Biochemist: The target is a DUF3144 domain-containing protein from Pseudomonas: MQTTDTALNSNTANAAALSQRLEAINEHVKASSASPAFKDATLKAGLAYAIFLTELEEGGTAHSEEQIQHLLERTEQHCHLYETEFTNLVKGSSEDE

The starting binder is an antibody Fv, with each chain numbered sequentially: VH: EVKLLESGGGLVQPGGSLKLSCAASGFSIRFKYINWVRQAPGKGLEWIGEILTAMGYTNYTPSLKDKFIISRDNAKNTLYLQMIKVRSEDTALYYCVRLVSPYGNSASWGQGTLVTVSA VL: QAVVTQESALTTSPGETVTLTCRSSTGAVTDGNGANWVQEKPDHLFTGLIGGTSNRIPGVPARFSGSLIGDKAALTITGAQTEDEAIYFCALKFDDVWVFGGGTKLTVL

This is the structural model for those sequences.
Amino acid sequence: MQTTDTALNSNTANAAALSQRLEAINEHVKASSASPAFKDATLKAGLAYAIFLTELEEGGTAHSEEQIQHLLERTEQHCHLYETEFTNLVKGSSEDE
Amino acid sequence: EVKLLESGGGLVQPGGSLKLSCAASGFSIRFKYINWVRQAPGKGLEWIGEILTAMGYTNYTPSLKDKFIISRDNAKNTLYLQMIKVRSEDTALYYCVRLVSPYGNSASWGQGTLVTVSA
Amino acid sequence: QAVVTQESALTTSPGETVTLTCRSSTGAVTDGNGANWVQEKPDHLFTGLIGGTSNRIPGVPARFSGSLIGDKAALTITGAQTEDEAIYFCALKFDDVWVFGGGTKLTVL
């Protein structure tokens, strides 16, 4: 259970959750049977998001609040697209409980 | 307490190789930039390179690019510096360091790990 | 390759204000260069002081401050103390490469 702390802003909590998803996507695509070109494109597209999330998790960034929200949304869209289009198993395969 | 602790230094012959370790404690190395820095006897600090741990991407001082390989094992919370075909000028104290971004936390500098290259 | 230049040596006295500078060969130093300041005391005891131009690392005495002055990054010690006698390095980031300056030997007499 995540404990909310006023010293942590909502952007940091969102970044932590997206970091876990992005890390899982990295590992899944590396292990997949996808073409080398698809793997390279997927990891390259995720690199800018990994840099942004790293800066945010280190306690902030030079980005404005509006830019932070936009980048968090773009990061979520990247994760969502991969999770639904390439690895549908992630969404539902562990739900036998 | 946040710490980065270097190990794996020692005596190595010219042309040999050596792999240094940097164990992190008190924080996760995931989604961090971690740096390697060295100081040769009587010299200043030289930045070797960094790693973005999330993706394993590395950047190096251009003149050192072919001499070192930085890597990490996120599960072990550990970074590595592989030294390749060492030469006498590679004798130095080697440090792993978080150089502080405007918004980041910093780790303490340790005492480093000494690499001595001797025939 | 960018070169980062610092004064080789400076002398001050207890209670004085002294400013160390950090110059880039490529042009004016900006916040984008993320200046870091590090103190070296004998025997190779390194302590981070400032990161991101002006952010004092937790635990560092308030007399240490970082700024941009003109085209340079600067470390200012307001009210220098005898224990501040040390070598001070700056580091600047150029794209994805950090470059250290040669260090400034500060003597406090």

Where does it sit?

Structural biologist: On a mostly helical surface. Target residues Ser19 to Lys30 form one stretch, and Leu43 to Glu58 another, followed by a loop at Gly60 to Ala62. The site combines nonpolar side chains with several glutamates. All structures and binding outcomes here are computed, not measured. Each trial is compared with the baseline, the best design so far.

Biochemist: The first trial changes VH tyrosine 33, which rests on target Thr54, to valine. Is the variant predicted to bind worse?

Structural biologist: Yes, worse. No reliable pose emerges, but valine may be too short to cover Thr54.

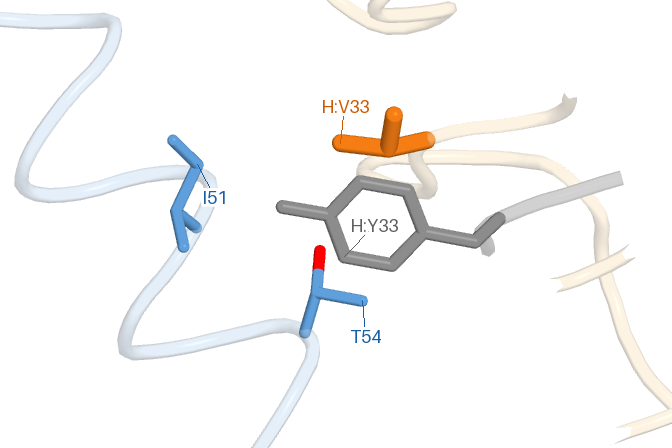
VH tyrosine 33 to valine near target Ile51 and Thr54, with the old side chain gray, the new one orange and target residues blue. Throughout, dashed lines are the polar contacts of just the one model drawn; some don't hold up in repeat predictions, and the text doesn't count them.

Biochemist: VH Arg30 forms a salt bridge with target Glu23. Does arginine 30 to tyrosine leave predicted affinity intact?

Structural biologist: No, it drops. The binding geometry is uncertain, though a neutral ring cannot replace that charge pairing.

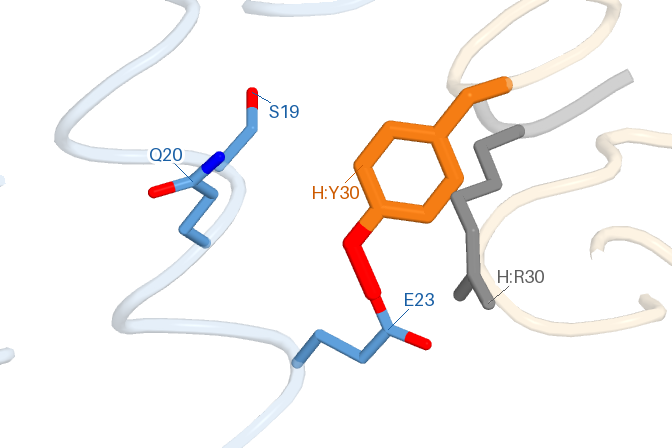
VH arginine 30 to tyrosine, with target Ser19, Gln20 and Glu23.

Biochemist: VH Phe31 lies against target Ser19, Glu23, Ala50, Leu53 and Thr54. Does phenylalanine 31 to glutamate improve predicted affinity?

Structural biologist: No, it is poorer, with no trustworthy pose. A carboxylate probably suits neither the nonpolar patch nor the nearby glutamates.

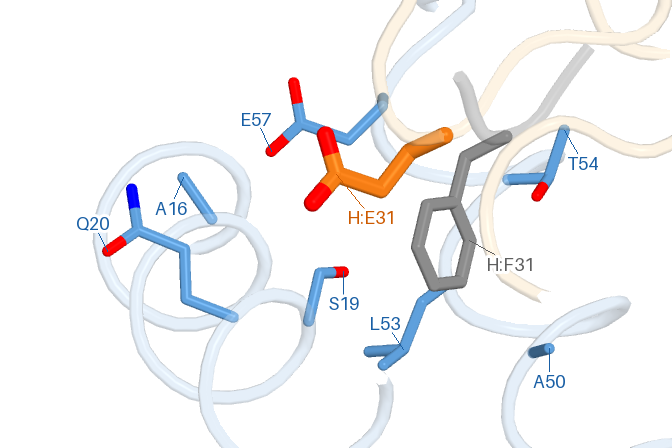
VH phenylalanine 31 to glutamate, with target Ser19, Ala50, Leu53, Thr54 and Glu57.

Biochemist: Now VH phenylalanine 31 to isoleucine with VH tyrosine 33 to lysine, both at positions touching target Thr54. Is modelled binding tighter or looser?

Structural biologist: Neither; it is about equal. Ile31 meets target Ser19, Thr54 and Glu57, while Lys33 only grazes Thr54 and Glu58. Both may be tolerated, or one may offset the other. We keep the starting design.

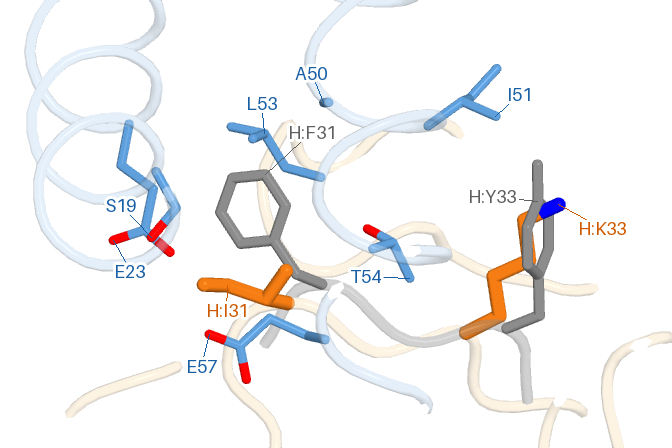
VH phenylalanine 31 to isoleucine and tyrosine 33 to lysine, with target Ser19, Ile51, Thr54 and Glu57.

Biochemist: VH Gly104 just brushes target Glu58. After glycine 104 to alanine, does predicted binding go down?

Structural biologist: Yes, it goes down, and the pose is unresolved. So faint a contact explains little; perhaps the loop needs glycine's flexibility.

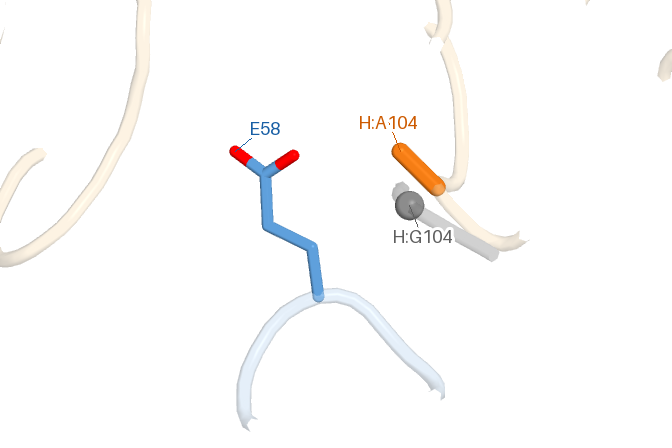
VH glycine 104 to alanine beside target Glu58.

Biochemist: VH Met55 contacts target Asn26, Leu43, Leu47 and Ala50. Is methionine 55 to isoleucine expected to bind worse?

Structural biologist: No, far better, and it becomes the baseline. Ile55 nestles against target Leu22, Glu23, Leu47 and Ala50. A stiffer, branched hydrophobe plausibly fits better between these helical stretches.

The surroundings shift too. VH Phe31 trades target Ala50 for Ala15 and Ala16, and VH Leu52 picks up Ala50. VH Arg30 loses its bridge to Glu23, and VH Tyr103 leaves Ala62.

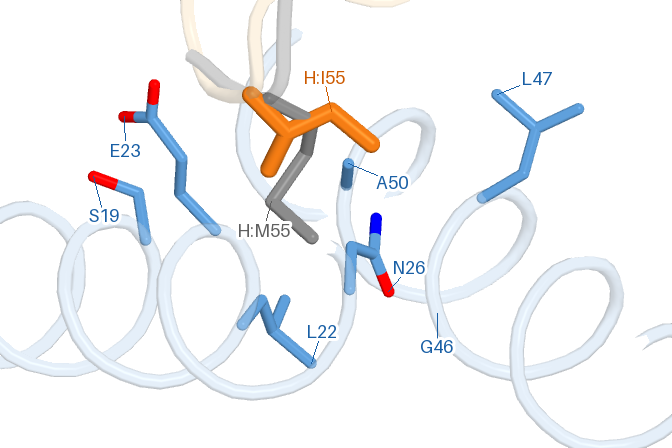
VH methionine 55 to isoleucine, with the old binder overlaid on the new pose, near target Leu22, Glu23, Leu47 and Ala50.

Biochemist: VH Ala54 lightly touches target Ser19, Glu23 and Thr54. Does alanine 54 to valine preserve predicted affinity?

Structural biologist: No, it falls. Val54 packs against target Ser19 and Ala50, and VH Arg30 regains Glu23. However, VH Arg72 loses its own bridge to Glu23, and VH Phe31 comes off Thr54. The added bulk may crowd Phe31.

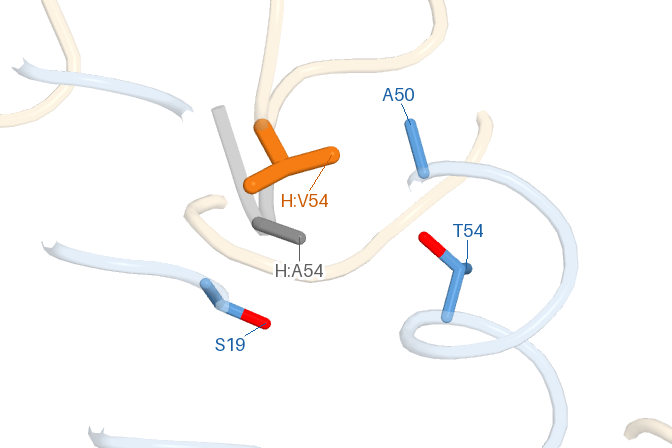
VH alanine 54 to valine, with target Ser19, Ala50 and Thr54.

Biochemist: VH Tyr33 still rests on target Thr54. Does tyrosine 33 to alanine give better predicted affinity than the baseline?

Structural biologist: No, far poorer, with no dependable pose. Like valine, alanine probably lacks the reach that tyrosine and lysine have.

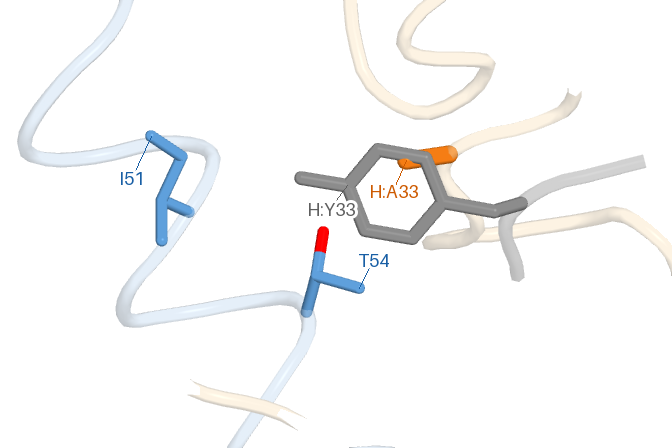
VH tyrosine 33 to alanine, with target Ile51 and Thr54.

Biochemist: VL Gly34 has no stable contact with the target. With glycine 34 to tyrosine, is modelled binding tighter or looser?

Structural biologist: About the same, so the baseline stands. VH Tyr103 gains a contact with target Ile51, but the new tyrosine makes no lasting one, which may explain why it matters little.

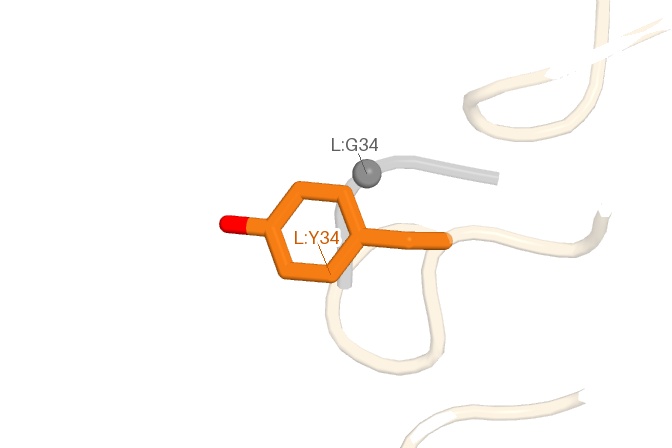
VL glycine 34 to tyrosine, with no target residue close enough to draw.

Biochemist: Next is VH phenylalanine 31 to isoleucine with VL tryptophan 98 to tyrosine. Phe31 now touches target Ala15, Ala16, Ser19, Leu53, Thr54 and Glu57; Trp98 has no steady contact. Does predicted binding go down?

Structural biologist: No, it goes up, and both mutations enter the baseline. Ile31 keeps all those contacts except Ala16, while Tyr98 makes no steady one. VH Arg30 takes over the Glu23 bridge from VH Arg72, VH Leu52 gains target Ile51, and VH Ile55 gains Leu43, though VH Tyr103 loses Glu55. A smaller residue at 31 may let its neighbors settle, but neither mutation can be credited alone.

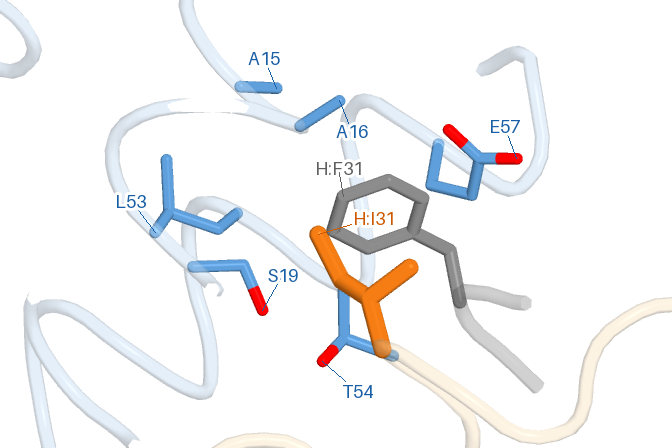
VH phenylalanine 31 to isoleucine, with target Ala15, Ser19, Leu53, Thr54 and Glu57.

Biochemist: What about VH tyrosine 33, still on target Thr54, to serine? Is that expected to bind worse?

Structural biologist: Yes, worse. Ser33 hardly reaches Thr54. VH Leu52 loses target Ala50 and Thr54, and VH Asn105 loses a hydrogen bond to the Glu58 backbone. That suggests the tyrosine also supports the packing around it.

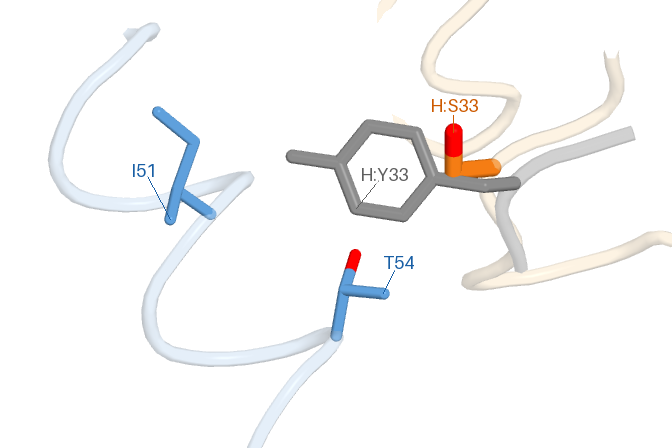
VH tyrosine 33 to serine, with target Ile51 and Thr54.

Biochemist: VH Ala54 skims target Ser19, Glu23 and Ala50, and VH Tyr57 covers Leu43 and Leu47. Does predicted affinity survive alanine 54 to leucine plus tyrosine 57 to asparagine?

Structural biologist: No, it drops sharply, and no convincing pose is found. Leucine may be too large, or polar asparagine a poor partner for two leucines. This trial cannot separate them.

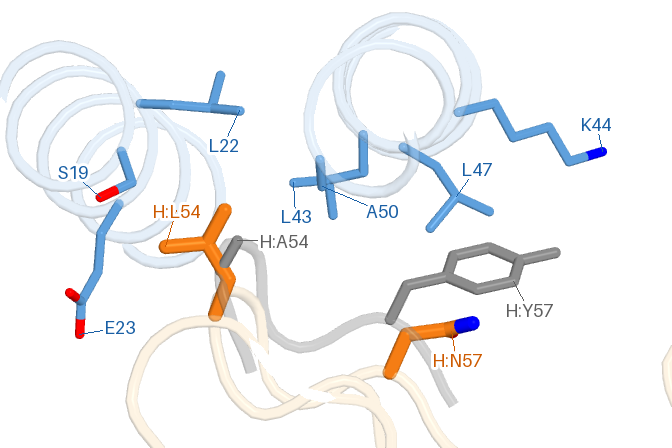
VH alanine 54 to leucine and tyrosine 57 to asparagine, with target Ser19, Leu43, Leu47 and Ala50.

Biochemist: VH Ile31 contacts target Ala15, Ser19, Leu53, Thr54 and Glu57. Does isoleucine 31 to tryptophan raise predicted affinity?

Structural biologist: No, it is far poorer, and the placement is uncertain. The double ring probably overfills a space that accepts isoleucine or phenylalanine.

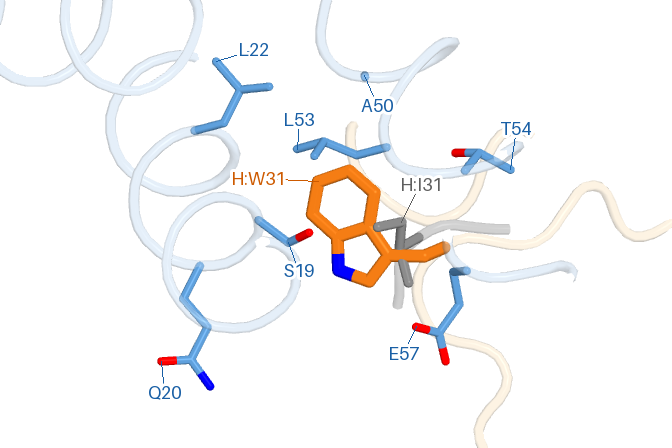
VH isoleucine 31 to tryptophan, with target Ser19, Leu22, Leu53, Thr54 and Glu57.

Biochemist: Then take VH isoleucine 31, on that same patch, to valine, with VH serine 101, which grazes target Glu58, to histidine. Is predicted binding tighter or looser?

Structural biologist: Neither, so they are not carried forward. Val31 retains target Leu53, Thr54 and Glu57, and His101 leans on Glu55. VH Tyr103 gains Ala62, while VH Asn105 loses its hold on Glu58. The gains and losses may cancel.

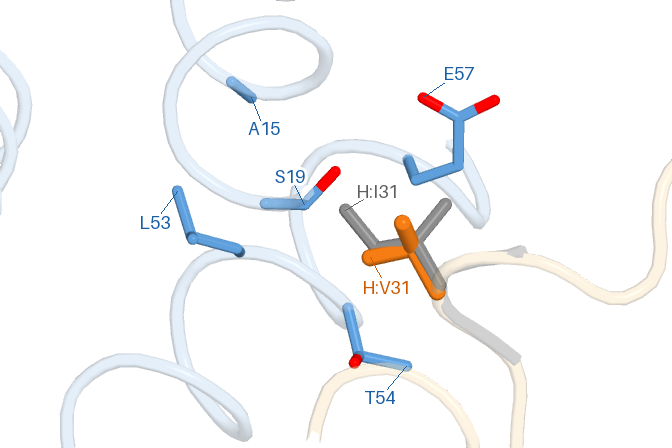
VH isoleucine 31 to valine, with target Ala15, Ser19, Leu53, Thr54 and Glu57.

Biochemist: VH Lys32 forms a salt bridge with target Glu57, and VH Tyr57 lies over Leu43 and Leu47. After lysine 32 to tyrosine and tyrosine 57 to leucine, does modelled binding go down?

Structural biologist: Yes, steeply, with no reliable pose. The pair removes both a positive charge and a broad aromatic face, and either could be responsible.

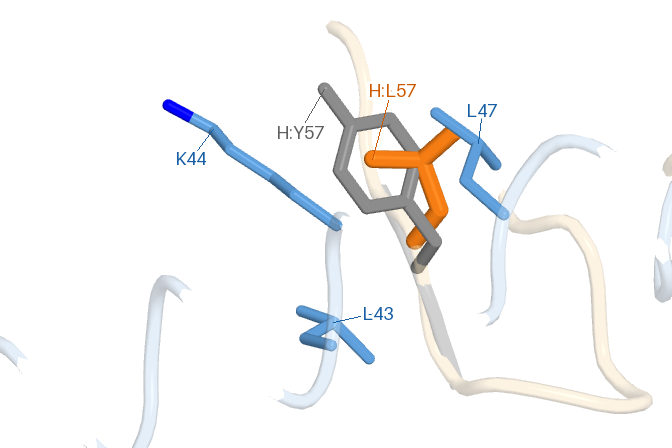
VH tyrosine 57 to leucine, with the variant overlaid on the earlier design's pose, near target Leu43, Lys44 and Leu47.

Biochemist: VH Ala54 still only skims target Ser19, Glu23 and Ala50. On the present baseline, is alanine 54 to valine predicted to bind worse?

Structural biologist: No, better, and it is kept. Val54 again packs against Ser19 and Ala50, this time without costing contacts elsewhere. The baseline now has VH Ile31 and VL Tyr98, and I suspect that replacing Phe31 makes room for valine. The same mutation can hurt or help depending on its background.

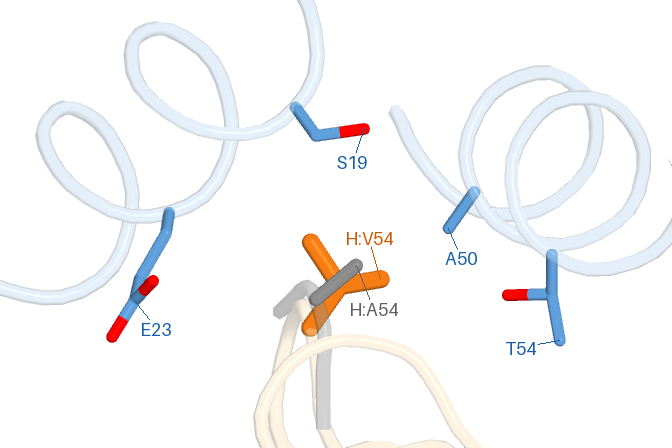
VH alanine 54 to valine, with target Ser19, Glu23, Ala50 and Thr54.

Biochemist: Which design is best overall?

Structural biologist: That one, carrying VH Ile31, Val54 and Ile55, plus VL Tyr98. It is predicted to bind far better than the start, with a confidently modelled interface.

Its sequence is: VH: EVKLLESGGGLVQPGGSLKLSCAASGFSIRIKYINWVRQAPGKGLEWIGEILTVIGYTNYTPSLKDKFIISRDNAKNTLYLQMIKVRSEDTALYYCVRLVSPYGNSASWGQGTLVTVSA VL: QAVVTQESALTTSPGETVTLTCRSSTGAVTDGNGANWVQEKPDHLFTGLIGGTSNRIPGVPARFSGSLIGDKAALTITGAQTEDEAIYFCALKFDDVYVFGGGTKLTVL

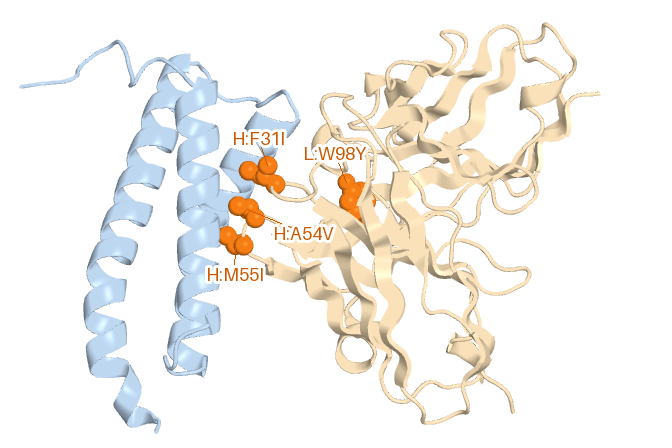
The final complex, with the target pale blue, the binder pale orange and side chains that differ from the start as orange spheres.

Biochemist: So what does this target want from a binder?

Structural biologist: The predictions favor an interface carried by VH, with compact, branched hydrophobes at its center. Ile55, the largest single gain, sits among target Leu22, Asn26, Leu43, Leu47 and Ala50. Ile31 covers Leu53, Thr54 and Glu57, and Leu52 covers Ala50, Ile51 and Thr54. Val54 fills in by Ser19 and Ala50, apparently only when its neighbors leave room.

Around that center, they favor VH tyrosines: Tyr33 on target Thr54, Tyr103 along the Gly60 to Ala62 loop, and Tyr57 on Leu43 and Leu47, although Tyr57 is only ever changed in pairs. Positive VH residues meet the acidic rim, with Arg30 pairing with target Glu23, Lys32 with Glu57, and framework Arg72 with Glu27, despite nearby Lys30. Framework Asn74 adds a hydrogen bond to Glu23.

In VH, the predictions argue against short side chains at 33, glutamate or tryptophan at 31, tyrosine in place of Arg30, and even alanine in place of Gly104.